# Substitutions in a minibinder against a SEL1-like repeat protein

The target is a SEL1-like repeat protein from Desulfobacteraceae, or possibly one domain of it.

Target sequence: MKKSLSKWERNENGMLFYLEKGDCKTGLKYLQKAARDGFELAFGELGSALYLEKADIDEAEKWFKKAEEAGCLYAPHAYDYGMLLIEERGDTERGNRYLDKAAEDGY

Starting binder: SEKELKIFRKLFRGIHEAVKAGEKELVKELLKAFEKVAKEIKEKNPKEPFKFLERVESMARDMVKRFLAQ

Predicted starting complex, target first:
């Protein structure tokens, strides 16, 4: 019998699939579901996964911004967003501000 | 290890819930337990990169730092 996963389980599965298993497609599926259901902790993780996969840089930035608006852009997300801005947008000024924010927040 | 990783995840959820409830002393206590479990997992697997573990630790520390600064 297949049970519905909680928003916590979807976020965790998403992270595990892309970070440990290298299955970015499955990871994105779980994270997109969690974020679409309004789980704010998934916003930054989805942004990071979209960026790491190079699947959709515009969408990744959108989710990073949503995470920031929700107060859930934590250090690893700020680092990834900073790198997106530098590498994909050529915006070193904004990018460095997010990298500084990541360092200030404890990595 | 799958058991320890399950405990690690439960502690992170607990930290989040305690932060939402405004339970300052419980948050501090849970963070201590959380970091201890993470240390034990890393000590048992010293040569493996635990990307999930490191990322969740970073999120937890940031979350607690912001909460305690309020």
């Amino acid at each position: 019998m297949k049970k519905s996963l909680s928003k916590w389980e979807r976020n965790e599965n998403g992270m595990l699939f892309y970070l440990e298993k290298g299955d970015c497609k499955t990871g994105l599926k779980y994270l997109q579901k969690a974020a679409r259901d309004g789980f704010e902790l998934a916003f930054g993780e989805l942004g990071s996964a979209l960026y790491l996969e190079k699947a959709d840089i515009d969408e990744a930035e959108k989710w990073f911004k949503k995470a920031e608006e929700a107060g859930c852009l934590y250090a690893p997300h700020a680092y990834d967003y900073g790198m997106l801005l530098i590498e994909e947008r050529g915006d070193t000024e904004r990018g460095n501000r997010y990298l500084d924010k990541a360092a200030e927040d404890g990595y | 290890s799958e058991k320890e990783l399950k405990i690690f995840r439960k502690l992170f959820r607990g930290i989040h819930e305690a932060v939402k409830a405004g339970e300052k002393e419980l948050v501090k206590e849970l963070l201590k337990a959380f970091e201890k479990v993470a240390k034990e997992i890393k000590e048992k697997n010293p040569k493996e990169p635990f990307k999930f573990l490191e990322r969740v630790e970073s999120m937890a520390r940031d979350m607690v730092k912001r909460f305690l600064a309020q």

All structures and outcomes here are computed predictions, not measurements.

## Step 1: R55E/D62H

On the binder's third helix, R55 lies against target M15, L19, E45 and P76, forms salt bridges with E45 and D80, and hydrogen-bonds to S48. Binder D62 touches target Y74 and D105 and bonds to the A75 backbone. Is R55E/D62H harmful or helpful to the complex?

Very harmful, by prediction, and no reliable binding arrangement emerges. Glutamate at 55 would face the acids that arginine pairs with, so repulsion is a likely cause, though D62H may contribute.

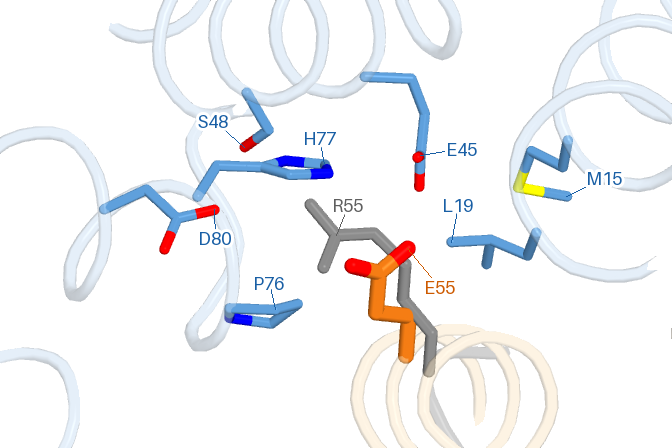
R55E near target M15, L19, E45, S48, P76 and D80, with the old side chain gray, the new one orange and target residues blue. Dashes in these pictures mark polar contacts in a single prediction; the text follows the consensus of the predictions, so the two can differ.

## Step 2: K51S/F52A/R66K

In the same helix, K51 touches target L19, F52 covers M15, L16 and E20, and both bond to E20 through backbone hydrogen bonds. Binder R66 rests on target Y74 and bonds to the G71 and L73 backbone. K51S/F52A/R66K: keep or toss?

Toss; predicted binding worsens, and the binder's placement becomes uncertain. Shrinking 51 and 52 plausibly uncovers the target's hydrophobic patch, but the three effects cannot be separated.

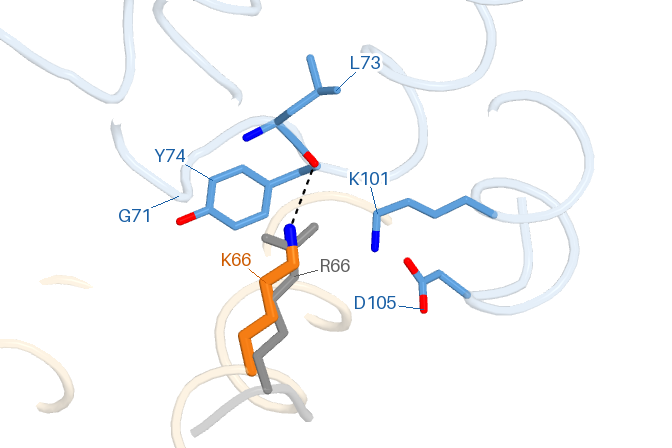
R66K beside target G71, L73 and Y74.

## Step 3: R13K

R13, on the binder's first helix, leans against target W8. Could R13K give the binder a tighter hold?

Yes, a tighter hold is predicted, and this becomes the running best. Lysine keeps the positive charge and the W8 contact. Elsewhere, binder R55 leaves target M15 and binder K65 loses its bond to the target's E104 backbone, so the contacts do not explain the gain.

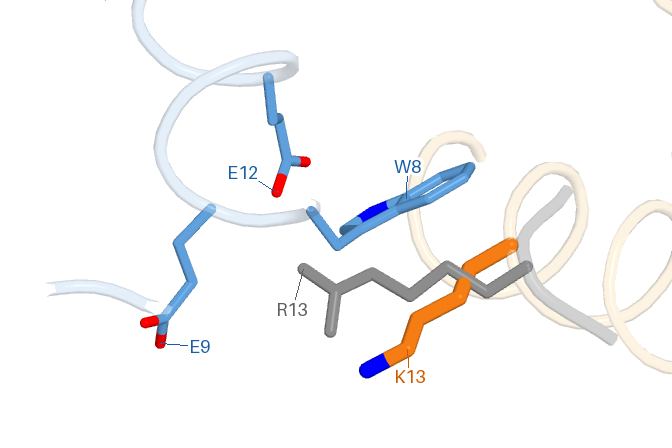
R13K with target W8, E9 and E12.

## Step 4: M63W

M63, on the binder's third helix, sits against target L41 and Y74. What does M63W do to affinity?

It sharply lowers predicted affinity, leaving no dependable model of the complex. A large, rigid indole probably cannot fit where flexible methionine does.

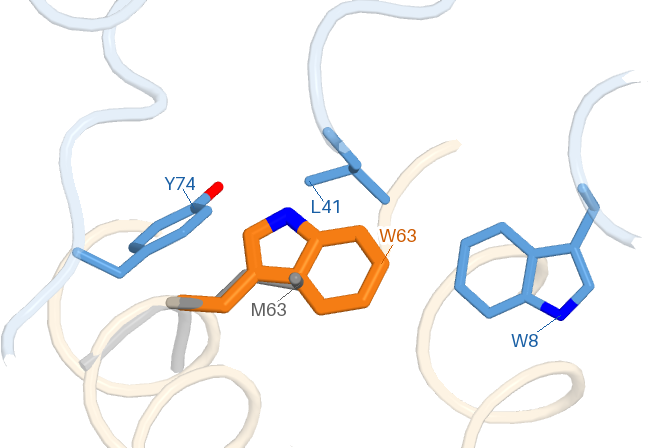
M63W with target W8, L41 and Y74.

## Step 5: M59R

One turn earlier, binder M59 nestles against target Y74, P76 and H77. Is M59R harmful or helpful?

Strongly harmful in the prediction, with no clear docking position. Although the target's acidic E45 is nearby, arginine may be too long, and its charge too costly to bury, among these rings.

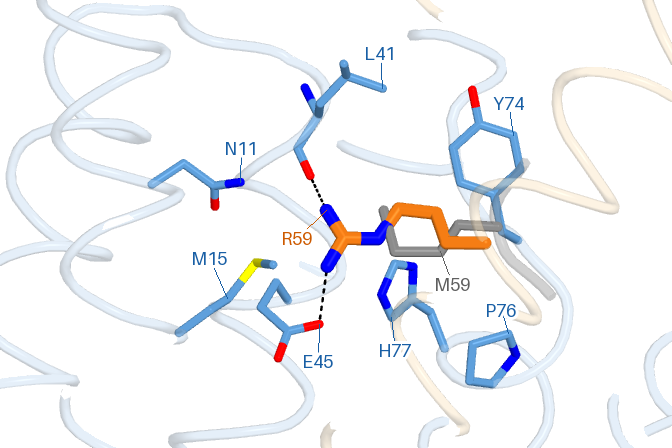
M59R among target E45, Y74, P76 and H77.

## Step 6: K51I/S58D/R66N

Along the binder's third helix, K51 touches target L19, S58 meets P76 and Y107, and R66 contacts Y74 and the G71 and L73 backbone. Keep or toss K51I/S58D/R66N?

Toss; computed binding is much worse, and the complex cannot be modelled with confidence. Aspartate at 58 adds negative charge toward an acidic target, which could be unfavorable, but no substitution can be singled out.

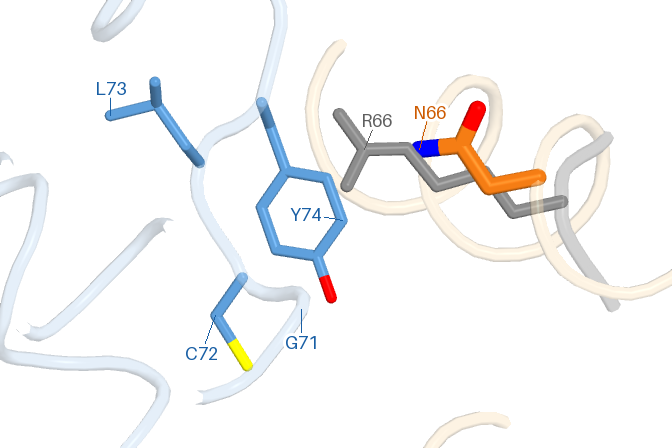
R66N beside target G71, C72, L73 and Y74.

## Step 7: K10E/M63I

Binder K10, in the first helix, has no lasting contact with the target, while M63 touches target L41 and Y74. Could K10E/M63I tighten the hold?

No, the expected hold is looser. E10 also makes no stable contact, and I63 keeps Y74 but loses L41. Together with step 4, this suggests that methionine's slender reach suits the site, although the charge reversal at 10 could matter too.

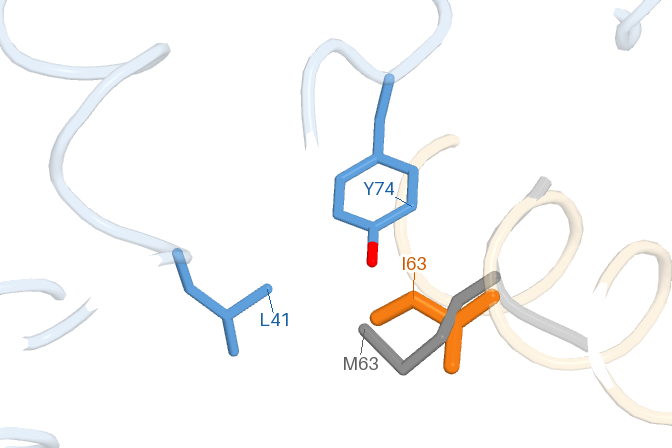
M63I with target L41 and Y74.

## Step 8: R9K/F12Y/M59D

On the binder's first helix, R9 forms a salt bridge with target E12, and F12 lies on W8 and L41. Binder M59 contacts target Y74, P76 and H77. What does R9K/F12Y/M59D do to affinity?

Predicted affinity falls steeply, and no trustworthy arrangement is found. The first two substitutions are chemically conservative, so suspicion falls on aspartate, which would be partly buried near target E45. That remains an inference.

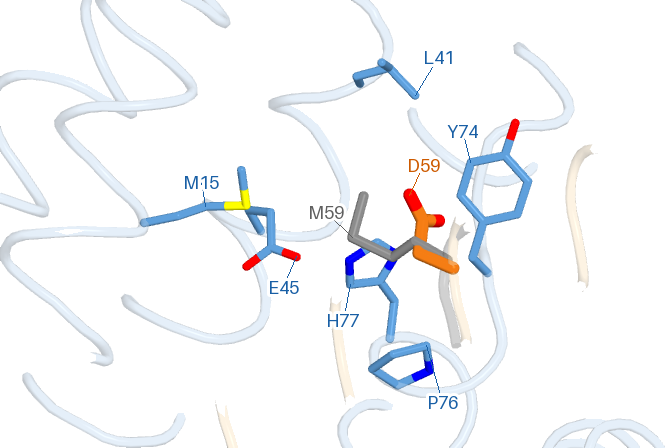
M59D, laid onto the earlier design's pose, with target E45, Y74, P76 and H77.

## Step 9: H16Y/K51R/M59N

H16, in the binder's first helix, touches target W8 and L41. Binder K51 rests on target L19, and M59 on Y74, P76 and H77. Is H16Y/K51R/M59N harmful or helpful?

Helpful, as modelled, and all three enter the running best. Y16 keeps both contacts and adds a hydrogen bond to target E40. R51 stays on L19 and makes a backbone hydrogen bond with E20. N59 gives up P76 and H77 but retains Y74 and hydrogen-bonds to E45.

Nearby, binder F50 reaches target E20, and R55 regains M15 while losing S48 and D80; binder S58 leaves P76. The bonds to the two glutamates may drive the gain. A neutral amide can donate to E45 without burying a charge, unlike arginine or aspartate at 59.

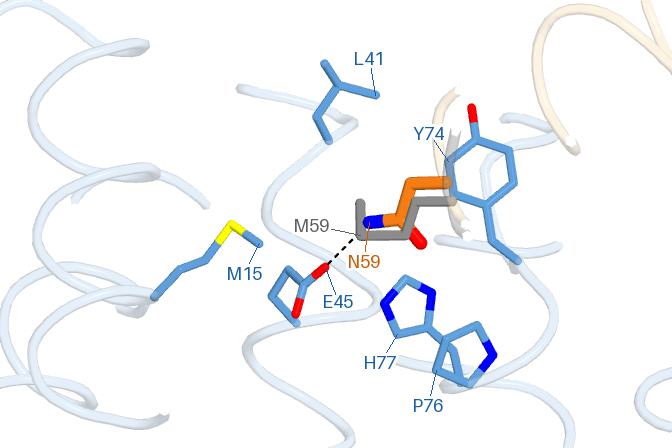
M59N among target E45, Y74, P76 and H77.

## Step 10: R51K

Binder R51 touches target L19 and makes its backbone bond with E20. R51K, restoring the original lysine: keep or toss?

Either; predicted binding is about the same, and the running best retains arginine. Lysine makes the same contacts, probably because both offer L19 a long aliphatic stem. The previous gain therefore seems to come from H16Y, M59N or both.

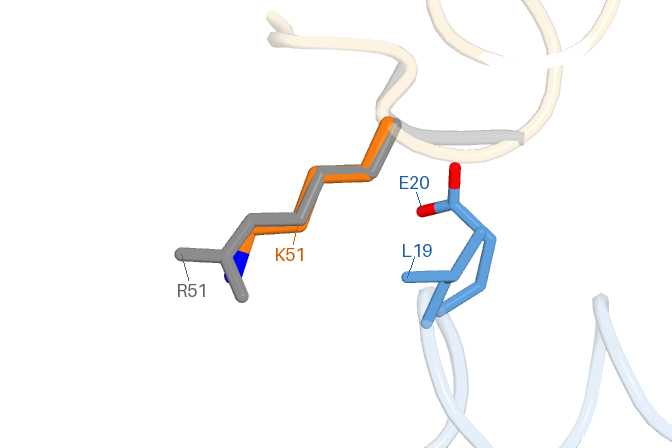
R51K beside target L19 and E20.

## Step 11: Y16K

Binder Y16 lies against target W8, E40 and L41 and hydrogen-bonds to E40. Could Y16K give a tighter hold?

No, a far looser one is predicted, without a well-defined complex. Lysine might pair with E40, but it lacks the flat ring that both histidine and tyrosine present to W8 and L41.

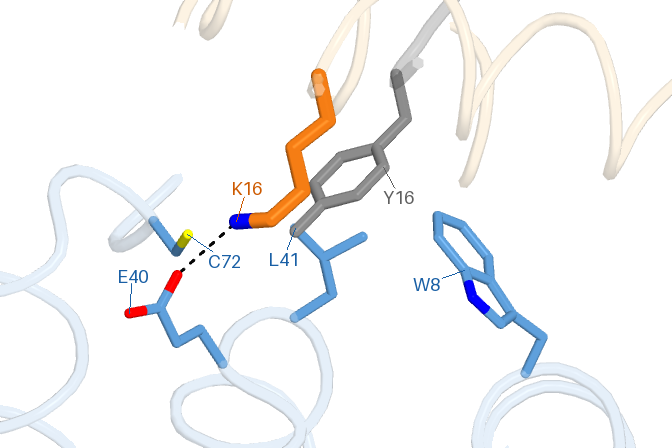
Y16K with target W8, E40 and L41.

## Step 12: R9Q/K13E/F52H

Binder R9 pairs with target E12, and K13 touches W8. Binder F52 covers target E12, M15, L16 and E20, with a backbone bond to E20. What does R9Q/K13E/F52H do to affinity?

It lowers computed affinity. Q9 still touches E12 but has no salt bridge, and E13 stays on W8. H52 keeps the backbone bond but packs only against M15 and L16, and binder F50 loses E20. Lost positive charge and a smaller, more polar ring could each contribute.

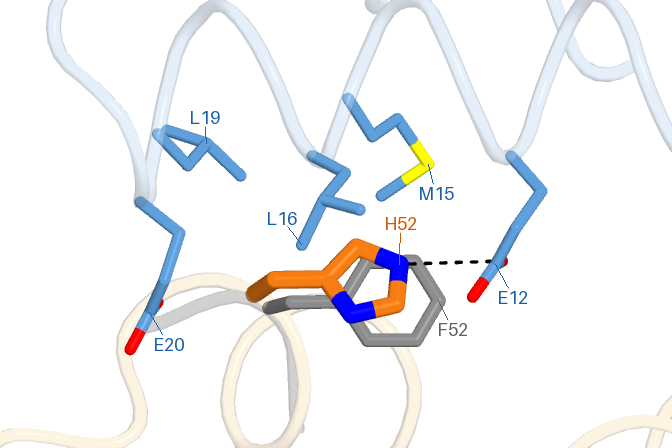
F52H with target E12, M15, L16, L19 and E20.

## Step 13: Y16R

In the running best, Y16 still contacts target W8 and L41 and bonds to E40. Is Y16R harmful or helpful?

The prediction is severe harm, with the binder's position unresolved. As with lysine, a positive charge near E40 apparently cannot replace aromatic packing.

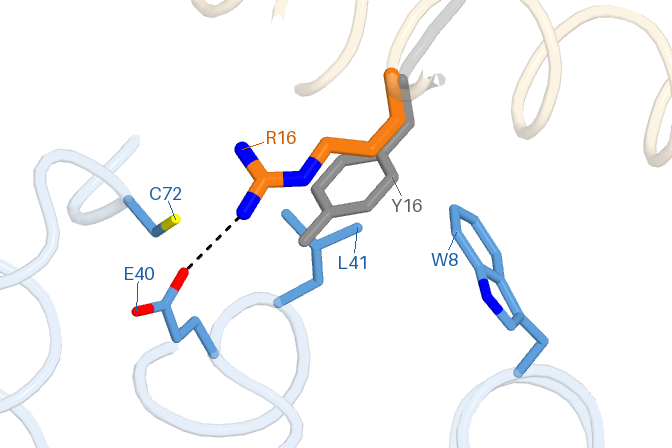
Y16R with target W8, E40 and L41.

## Step 14: F12W

Binder F12, one turn from Y16, touches target W8 and L41. F12W: keep or toss?

Keep; modelled binding improves, and W12 joins the running best. It contacts W8 but no longer L41. Binder Y16 gains target F39 and packs less against E40, S58 returns to P76, F50 leaves E20, and D62 leaves D105. The broader ring may seat better on W8, though these mixed shifts offer no clear explanation.

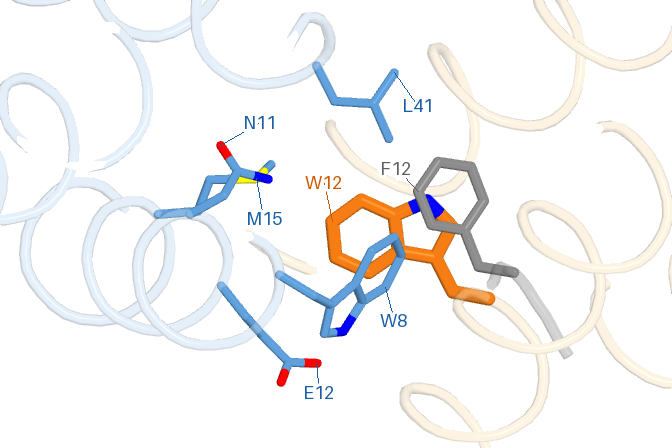
F12W with target W8, M15 and L41.

## Step 15: K20H/F34L

K20, in the binder's first helix, forms a salt bridge with target E40. F34, in its second helix, has no consistent target contact. Could K20H/F34L tighten the hold?

Yes, by prediction, and both are carried forward. H20 only grazes E40, and L34 remains without a stable contact. The salt bridge seems dispensable, but the contacts do not account for the improvement.

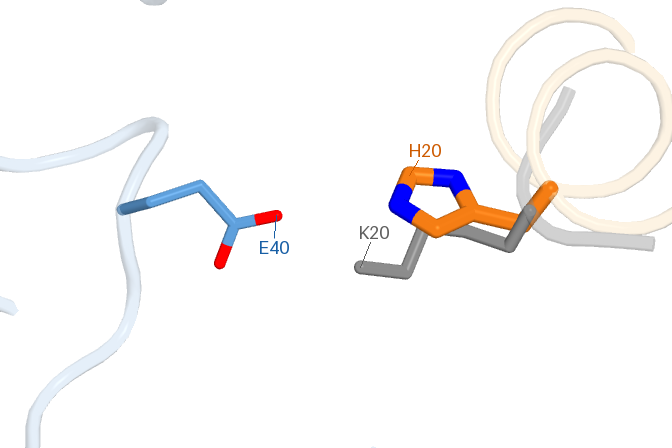
K20H near target E40.

## Step 16: R9Q/R51N/S58G

Binder R9 touches target L16 and pairs with E12, R51 rests on L19 and bonds to its backbone, and S58 touches P76. What does R9Q/R51N/S58G do to affinity?

Expected affinity drops greatly, and no convincing complex forms in the model. The substitutions remove a salt bridge, shorten the side chain over L19 and put flexible glycine in a helix. R9Q also features in the decline at step 12, but is never tested alone.

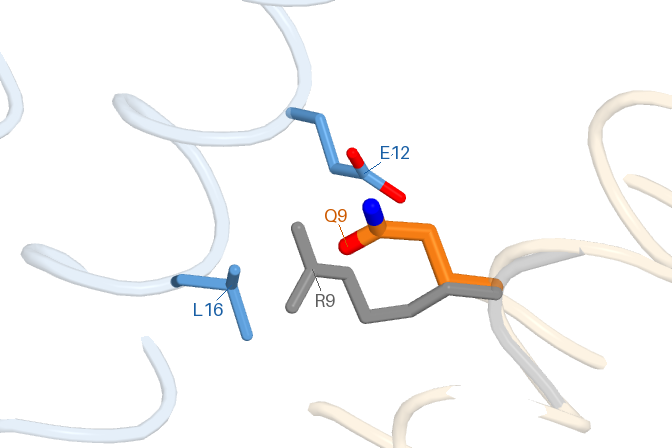
R9Q, laid onto the earlier design's pose, with target E12 and L16.

## Step 17: P49N/S58Q/R66N

P49, in the loop before the binder's third helix, makes no regular target contact. Binder S58 touches target P76, and R66 contacts Y74 and bonds to the G71 and L73 backbone. Is P49N/S58Q/R66N harmful or helpful?

Helpful, by prediction, giving a new running best. N49 hydrogen-bonds to the target's E20 backbone. Q58 stretches across A75, P76 and Y107 and bonds to the D105 backbone, while N66 only brushes G71 and Y74. The new contacts plausibly outweigh those lost at 66. R66N is evidently tolerable here, which points toward K51I or S58D in step 6.

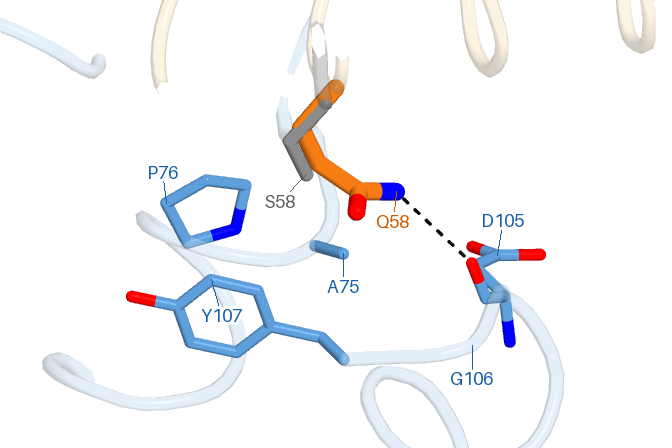
S58Q with target A75, P76, D105 and Y107.

## What the target wants

The overall best is the design from step 17. It carries F12W/R13K/H16Y/K20H/F34L/P49N/K51R/S58Q/M59N/R66N and is predicted to bind far better than the start, with a confidently modelled interface.

Final binder: SEKELKIFRKLWKGIYEAVHAGEKELVKELLKALEKVAKEIKEKNPKENFRFLERVEQNARDMVKNFLAQ

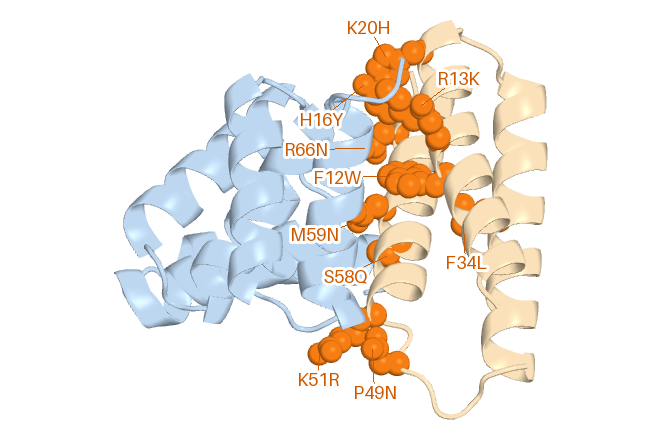
The final complex, with the target pale blue, the binder pale orange and side chains that differ from the start as orange spheres.

On the binder's first helix, the predictions favor aromatic rings around target W8 and L41: tryptophan at 12, and tyrosine at 16, which also bonds to E40. Lysine is preferred to arginine at 13, and arginine at 9 supplies a salt bridge to target E12.

On the third helix, they favor arginine or lysine at 51 and phenylalanine at 52 over the target's M15, L16 and L19, with arginine at 55 paired to E45. Binder D62 and M63 flank target Y74, and K65 pairs with D105. Neutral amides at 49, 58 and 59 supply hydrogen bonds to the target's E20 backbone, D105 backbone and E45, although each arrives alongside other substitutions.

The clearest predicted things to avoid are lysine or arginine at 16, arginine at 59 and tryptophan at 63. Combined substitutions also caution against acids at 55, 58 or 59, smaller side chains at 51 and 52, and losing arginine at 9. Acidic as this target is, the predictions favor positive charge only at particular sites, with rings and neutral hydrogen-bond donors filling much of the rest.